Researcher: The target is small ribosomal subunit protein uS17: MSDKIRTLQGRVTSNKMDKTITVAIERQVKHPIYGKYIKRTTKIHAHDEANQCNEGDVVAIRECRPLSKTKSWTLVEVVSKA

The starting binder is an antibody Fv: VH: QVQLQESGPGLVKPSETLSLTCTVSGFSVSGYAWHWVRQAPGKGLEWLGVIANGVHTDYNTPFTSRLTISVDTSKNQFSLKLSSVTAADTAVYYCARTLLLAFAHWGQGTLVTVSS VL: EIVLTQSPDFQSVTPKEKVTITCRASQSVDDKLHWYQQKPDQSPKLLIKHASTLASGIPSRFSGSGSGTDFTLTINSLEAEDAATYYCQQSDSYPLTFGQGTKLEIK

The two are predicted to dock like this:
């Protein structure tokens, strides 16, 4: 049995909470009827232990054991800084 | 450039604890995913575990009861402790960093021999 | 856990020939498959990440392809310095796992 690693990449939209960032994840999904791609955006709370992220940073986050009711993701990497 | 350097005893007695430290330069140990990987002489690569974001650990199943990976942010180091070692734990031990879970940076490795 | 099976285990190859190494995963890993080169007494070196992306500083004679369960590393024109052991590694799931390795030697 394996434990699937869910990694997402997105832009930090908020860092105002201690050790917590809000990350906007943008995806393109194929419309099941029209066949063209549409954009979907999901906002995810992720853990930032060192408070190192700023708004506008591009980050990679991964799924982890829940840290709170709304936070089950953790920062893996700052891909680029704003 | 990121540089990783393993340090620790090269010889460990059976039933004792293998303890290694990886000194990181170029990047903060707090912000990334830091791994231990080993390779028994003449054998393939075996992933041991990871510490991510300074606090989140995941260990390979055979090691969950014996392995501890931890971070010392003041020294910019992360470490491995493997308890109750046997001859089967003889290997070259690598510390490594991933970028999106590909091992982009490796230490040079340190041989640890488990022998009486 | 996801088992990665490489083929062949060993290959003796003439310089300038094309070399193909395969890696088969026991279940889909999407594009989360990476390739490494390891020379004797050296650390592994990342060649290809995410199935097909060439890592920084790696010569263009190396390429990767595949998705899901079947992956290929290709060395388009073998150089003498390419004699090494090659490993695939998946990052779809914990535990992270490596293939058993493919040793290339020069004839």
């Amino acid at each position: 049995m394996s434990d699937k690693i869910r990694t997402l990449q997105g832009r930090v939209t908020s860092n105002k909470m201690d050790k917590t960032i809000t990350v906007a994840i943008e995806r393109q999904v194929k419309h099941p009827i029209y066949g063209k791609y549409i954009k979907r955006t999901t906002k995810i709370h992720a853990h930032d232990e060192a408070n190192q992220c700023n708004e506008g940073d591009v980050v990679a986050i991964r799924e982890c054991r829940p840290l709170s009711k709304t936070k089950s993701w953790t920062l893996v990497e700052v891909v680029s800084k704003a | 450039q990121v540089q990783l350097q393993e340090s620790g005893p090269g010889l460990v007695k059976p039933s004792e604890t293998l303890s290694l430290t990886c000194t990181v330069s170029g990047f903060s140990v707090s912000g990334y995913a830091w791994h231990w990987v080993r390779q028994a002489p003449g054998k393939g690569l075996e992933w041991l575990g990871v510490i991510a974001n300074g606090v989140h650990t995941d260990y390979n199943t055979p090691f969950t009861s014996r392995l501890t990976i931890s971070v010392d942010t003041s020294k910019n180091q992360f470490s491995l402790k493997l308890s109750s070692v046997t001859a089967a734990d003889t290997a070259v031990y690598y510390c490594a960093r991933t970028l999106l879970l590909a091992f982009a940076h490796w230490g040079q490795g340190t041989l640890v021999t488990v022998s009486s | 856990e996801i088992v990665l099976t490489q083929s062949p285990d060993f290959q003796s190859v003439t310089p300038k020939e094309k070399v193909t190494i395969t890696c088969r995963a026991s279940q889909s890993v999407d594009d989360k498959l990476h390739w490494y080169q390891q020379k004797p007494d050296q650390s592994p070196k990342l060649l290809i990440k995410h199935a097909s992306t060439l890592a920084s500083g790696i010569p263009s004679r190396f390429s990767g392809s595949g998705s899901g369960t079947d992956f290929t590393l290709t060395i388009n024109s073998l150089e003498a310095e390419d004699a090494a052991t090659y490993y695939c590694q998946q990052s779809d799931s914990y535990p992270l796992t490596f293939g058993q390795g493919t040793k290339l030697e020069i004839k």

How does it sit on the target?

Modeller: The structures and changes in binding are all computed, not measured. H: and L: mark the binder's heavy and light chains, each numbered sequentially, and target residues have no prefix.

The light chain holds the target's N-terminal stretch. L:Asp30 and L:Asp92 form salt bridges with Lys4, while L:Asp92 and L:Tyr94 pair backbone to backbone with Ile5 and Asp3, respectively. In CDR-H2, H:Asn53 and H:His56 hydrogen-bond to Thr74, and H:Asp58 pairs with Arg62. H:Tyr32 and H:Leu99 lie against Glu77, and H:Leu101 against Ile5.

Researcher: What does aspartate in place of L:Tyr94, in CDR-L3, do?

Modeller: It is predicted to diminish binding. The tyrosine rests on Ile5 and bonds to Asp3 through its backbone, but the variant has no reliable structure to compare. Repulsion from Asp3 is one possibility. The starting design remains the baseline.

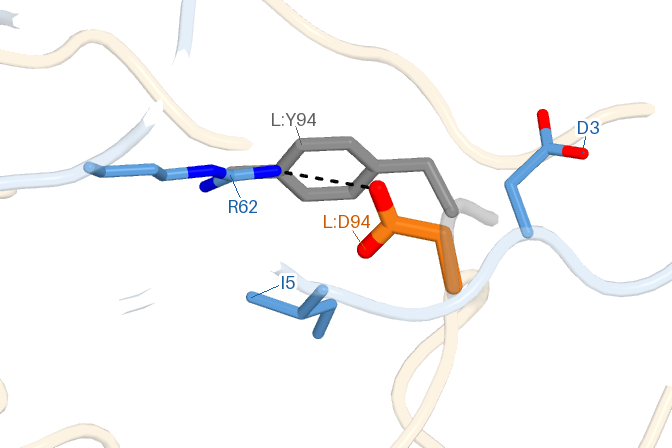
Aspartate in place of L:Tyr94, with the old side chain gray, the new one orange, and target residues Asp3, Ile5 and Arg62 blue. These views use one predicted model apiece and draw its polar contacts as dashes; a bond that most other predictions lack is treated as absent in the text.

Researcher: And tyrosine in place of H:His56, in CDR-H2?

Modeller: Predicted binding diminishes, so histidine stays. It fits against Leu67 and Thr74 and hydrogen-bonds to the latter. A larger ring may not fit there, although the variant's placement is too uncertain to tell.

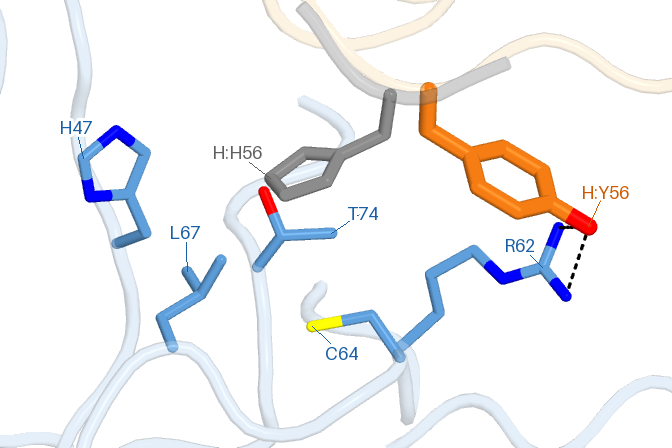
Tyrosine in place of H:His56, with target residues His47, Cys64, Leu67 and Thr74.

Researcher: What about isoleucine in place of L:Tyr94?

Modeller: Binding is predicted to stay about level, and the baseline stands. Isoleucine keeps both the backbone bond to Asp3 and the contact with Ile5, suggesting that the aromatic ring is dispensable.

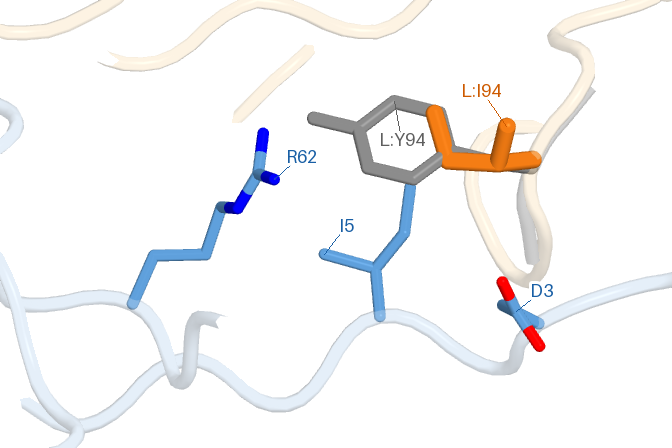
Isoleucine in place of L:Tyr94, with target residues Asp3, Ile5 and Arg62.

Researcher: How does isoleucine in place of H:Gly54, in CDR-H2, fare?

Modeller: It is predicted to boost binding and joins the baseline. Glycine makes no lasting contact, whereas isoleucine lies against the loop residues Glu49 and Ala50, plausibly burying more surface. Elsewhere, the backbone of H:Ser30 gains a hydrogen bond to Gln52, and the backbones of H:Gly31 and Val78 pair up.

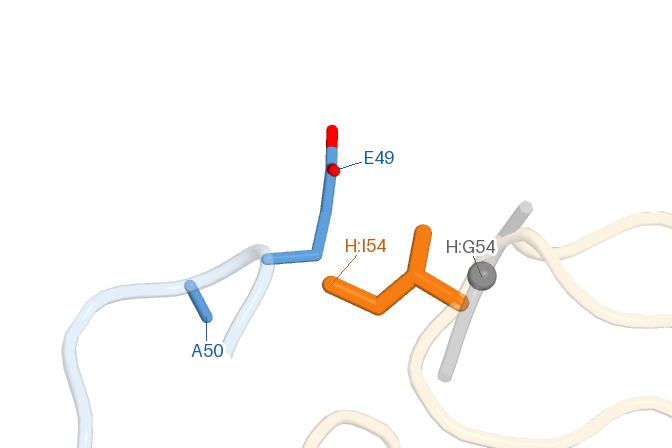
Isoleucine in place of H:Gly54, with target residues Glu49 and Ala50.

Researcher: On that baseline, what does serine in place of L:Tyr94 do?

Modeller: Predicted binding hardly moves, so tyrosine is retained. Serine preserves the Asp3 backbone bond and the Ile5 contact, though neighbouring L:Ser93 loses touch with Ser2. Position 94 seems to work mainly through its backbone, accepting very different neutral side chains more readily than aspartate.

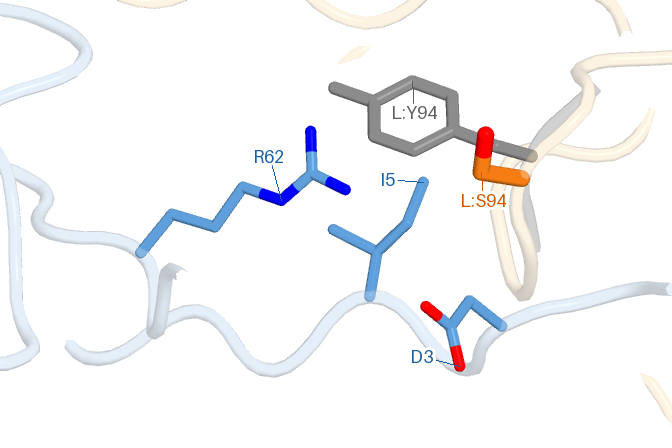
Serine in place of L:Tyr94, with target residues Asp3, Ile5 and Arg62.

Researcher: And serine in place of H:Ile54?

Modeller: That mutation is predicted to diminish binding. Serine only grazes Glu49 and gives up Ala50, supporting the idea that nonpolar bulk is useful against this loop. Isoleucine stays.

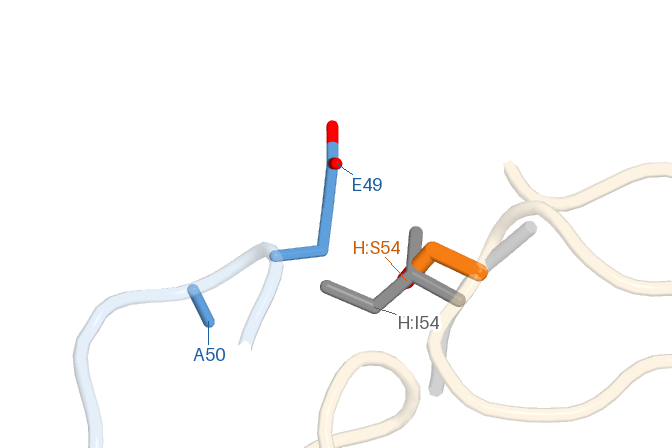
Serine in place of H:Ile54, with target residues Glu49 and Ala50.

Researcher: In CDR-H1, what comes of serine in place of H:Gly31?

Modeller: The prediction is essentially unchanged, as is the baseline. Serine keeps the backbone pairing with Val78 and adds a hydrogen bond to Gln52. That bond may merely repay the cost of taking both groups away from water.

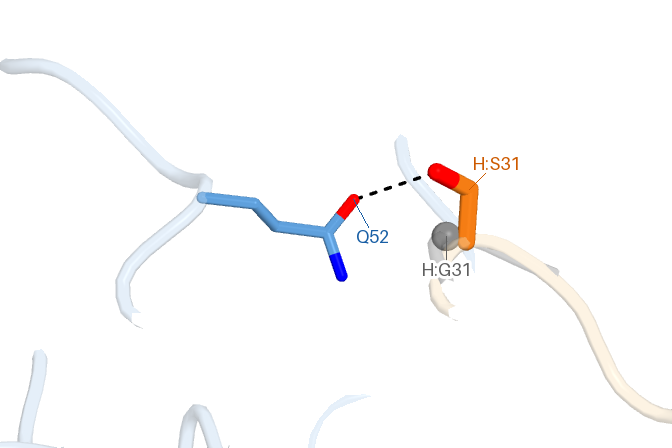
Serine in place of H:Gly31, with target residue Gln52.

Researcher: What about asparagine in place of H:Gly31?

Modeller: Asparagine is predicted to boost binding and is carried forward. It settles against Glu77 and Val78 and hydrogen-bonds to the Val78 backbone, while H:Tyr32 gains a backbone pairing with Val76. Its longer side chain appears to engage this target strand more fully than glycine or serine does.

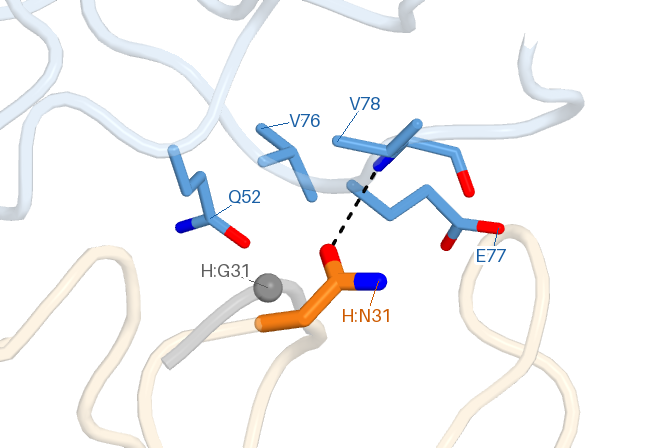
Asparagine in place of H:Gly31, with target residues Gln52, Val76, Glu77 and Val78.

Researcher: Suppose a variant combines histidine in place of H:Tyr32 with serine in place of L:Tyr94?

Modeller: Together they are predicted to diminish binding, and neither is kept. Histidine retains the contacts with Val76 and Glu77, and serine those with Asp3 and Ile5, while L:Ser93 slips off Ser2. The serine's earlier neutrality casts suspicion on histidine, but this pair alone cannot settle that.

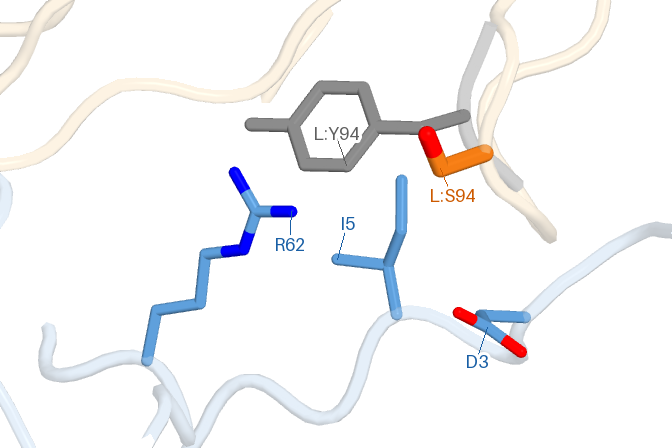
Serine in place of L:Tyr94, with target residues Asp3, Ile5 and Arg62.

Researcher: What does histidine in place of H:Tyr32 do alone?

Modeller: It diminishes predicted binding, so it could account for the pair's result. Both rings lie against Glu77, and the backbone pairing with Val76 persists, leaving the loss unexplained by the contacts. The baseline keeps tyrosine.

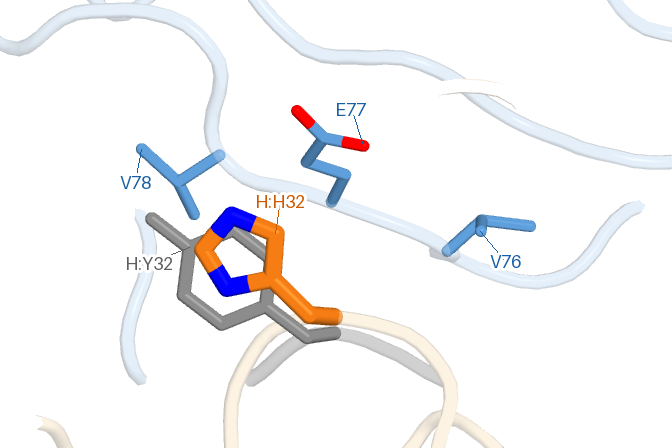
Histidine in place of H:Tyr32, with target residues Val76, Glu77 and Val78.

Researcher: And glutamate in place of H:Ala33, next along CDR-H1?

Modeller: A boost in binding is predicted, making this the new baseline. Alanine scarcely reaches Val76, but glutamate rests against it and forms a salt bridge with Arg62, so both length and charge probably help. L:Tyr94 also gains a hydrogen bond to Arg62, and L:Lys32 no longer sits close to the like-charged Lys4. The backbone of H:Leu100 does lose its bond to Glu77.

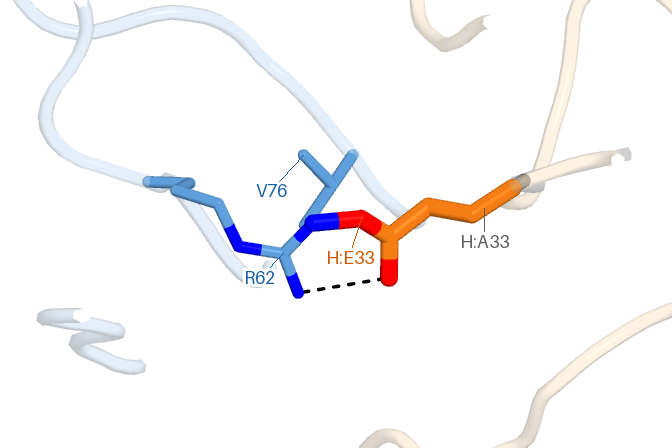
Glutamate in place of H:Ala33, with target residues Arg62 and Val76.

Researcher: How about glutamine in place of H:Asn53, in CDR-H2?

Modeller: It is predicted to diminish binding sharply, and asparagine stays. Asparagine hydrogen-bonds to Thr74 and the backbones of His47 and Glu49 while touching Leu75. Glutamine keeps the Glu49 bond and adds one to the Leu75 backbone, but forfeits those to His47 and Thr74.

The changes spread. H:Ser30 loses its bond to Gln52, H:Asn31 trades its hold on Val78 for a bond to Gln52, and the H:Thr57 backbone bonds to Arg65. One extra methylene seems enough to disturb a closely fitted network.

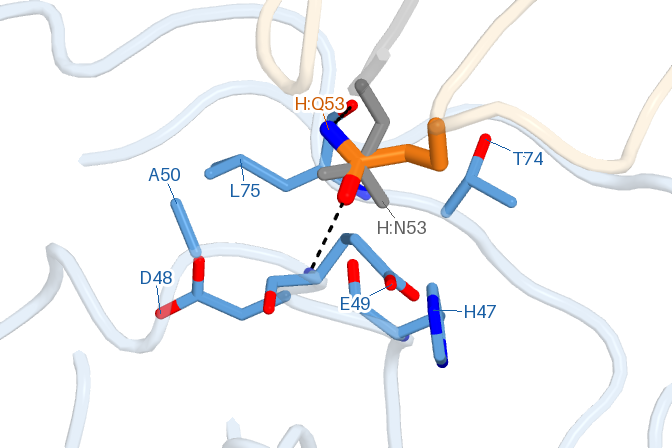
Glutamine in place of H:Asn53, with target residues His47, Glu49, Thr74 and Leu75.

Researcher: In CDR-L3, what does histidine in place of L:Ser93 do?

Modeller: It leaves predicted binding much the same and is not adopted. Serine only brushes Asp3, Lys4 and Ile5. Histidine lies along Ser2, Asp3 and Lys4, and L:Asp92 adds packing against Lys4. Extra contact may be worth little at a chain end, which is often flexible.

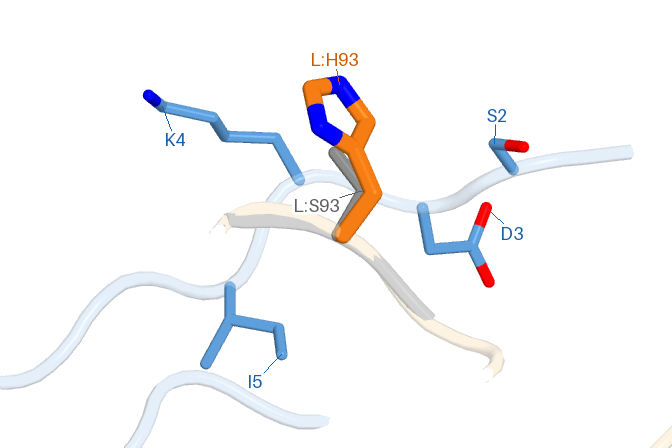
Histidine in place of L:Ser93, with target residues Ser2, Asp3, Lys4 and Ile5.

Researcher: And aspartate in place of H:Leu101, in CDR-H3?

Modeller: Binding is predicted to diminish, so leucine remains. Leucine nestles against Ile5 and Arg62, and aspartate exchanges that packing for a salt bridge with Arg62. H:Asn31 also stops resting on Val78. With H:Glu33 already pairing with Arg62 in the baseline, another acid probably cannot repay the lost nonpolar contact.

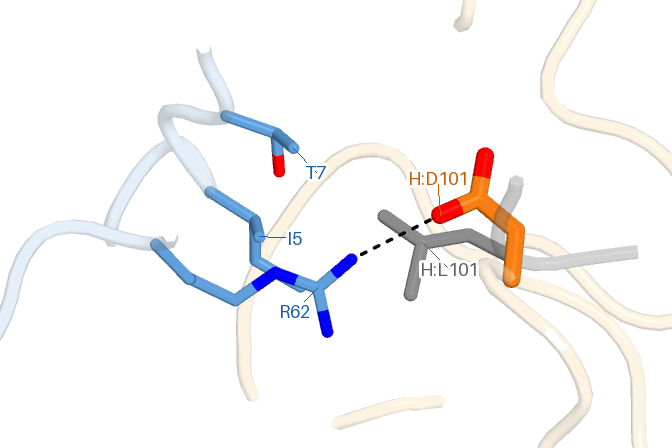
Aspartate in place of H:Leu101, with target residues Ile5, Thr7 and Arg62.

Researcher: What about isoleucine in place of H:Ala52 together with arginine in place of H:Leu99?

Modeller: The pair is predicted to boost binding, and both enter the baseline. In CDR-H2, alanine's faint contact with Val76 gives way to isoleucine lying against Arg62 and Thr74. In CDR-H3, leucine by now only skims Glu77, whereas arginine forms a salt bridge with it. H:Asn31 loses its packing against Val78, and L:Tyr94 its bond to Arg62. Better filling and charge pairing are both plausible causes, but neither mutation can be credited separately.

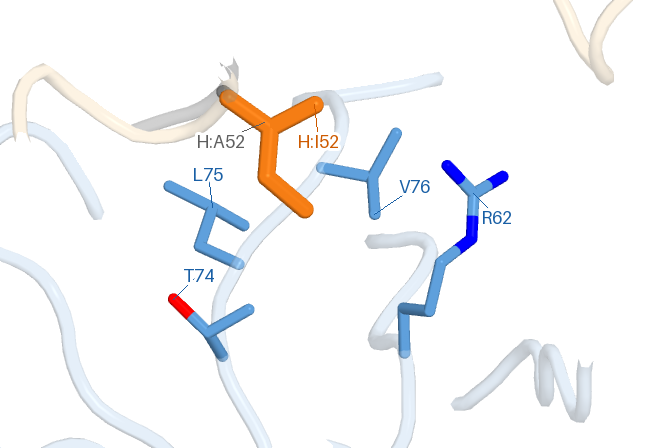
Isoleucine in place of H:Ala52, with target residues Arg62, Thr74, Leu75 and Val76.

Researcher: Which design comes out best overall?

Modeller: The one carrying H:Asn31, H:Glu33, H:Ile52, H:Ile54 and H:Arg99, with the light chain unchanged. It is predicted to bind far better than the starting design, and its interface is modelled with confidence.

Its sequences are: VH: QVQLQESGPGLVKPSETLSLTCTVSGFSVSNYEWHWVRQAPGKGLEWLGVIINIVHTDYNTPFTSRLTISVDTSKNQFSLKLSSVTAADTAVYYCARTRLLAFAHWGQGTLVTVSS VL: EIVLTQSPDFQSVTPKEKVTITCRASQSVDDKLHWYQQKPDQSPKLLIKHASTLASGIPSRFSGSGSGTDFTLTINSLEAEDAATYYCQQSDSYPLTFGQGTKLEIK

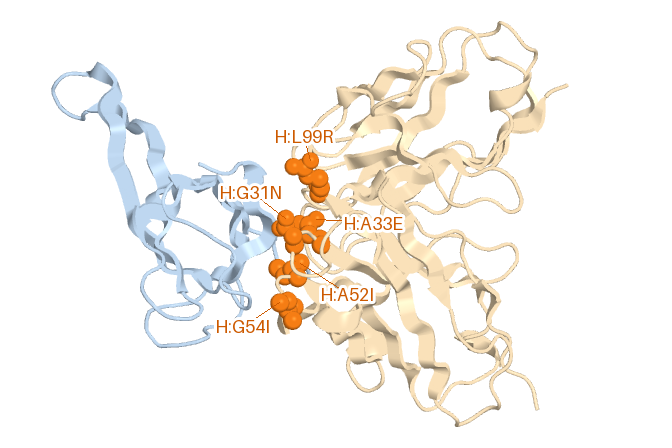
The whole final complex, with the target pale blue, the binder pale orange, and side chains that differ from the start as orange spheres.

Researcher: What does this target want from a binder?

Modeller: The predictions favor a precise polar fit around Thr74, provided by H:Asn53 and H:His56, with nonpolar bulk from H:Ile54 against Glu49 and Ala50 and from H:Leu101 against Ile5 and Arg62. Along the strand from Val76 to Val78, they favor the amide of H:Asn31 and the ring of H:Tyr32, with acidic H:Glu33 reaching Arg62. Nonpolar H:Ile52 and basic H:Arg99 are supported as a pair. The light chain holds the N-terminal stretch through backbone bonds and acids facing Lys4, with some freedom of side chain at L:Ser93 and L:Tyr94.

The predictions argue most strongly against lengthening H:Asn53. They also disfavor shrinking H:Ile54 to serine, exchanging tyrosine and histidine at H:Tyr32 or H:His56, and putting aspartate in place of L:Tyr94 or H:Leu101, both of which face Ile5.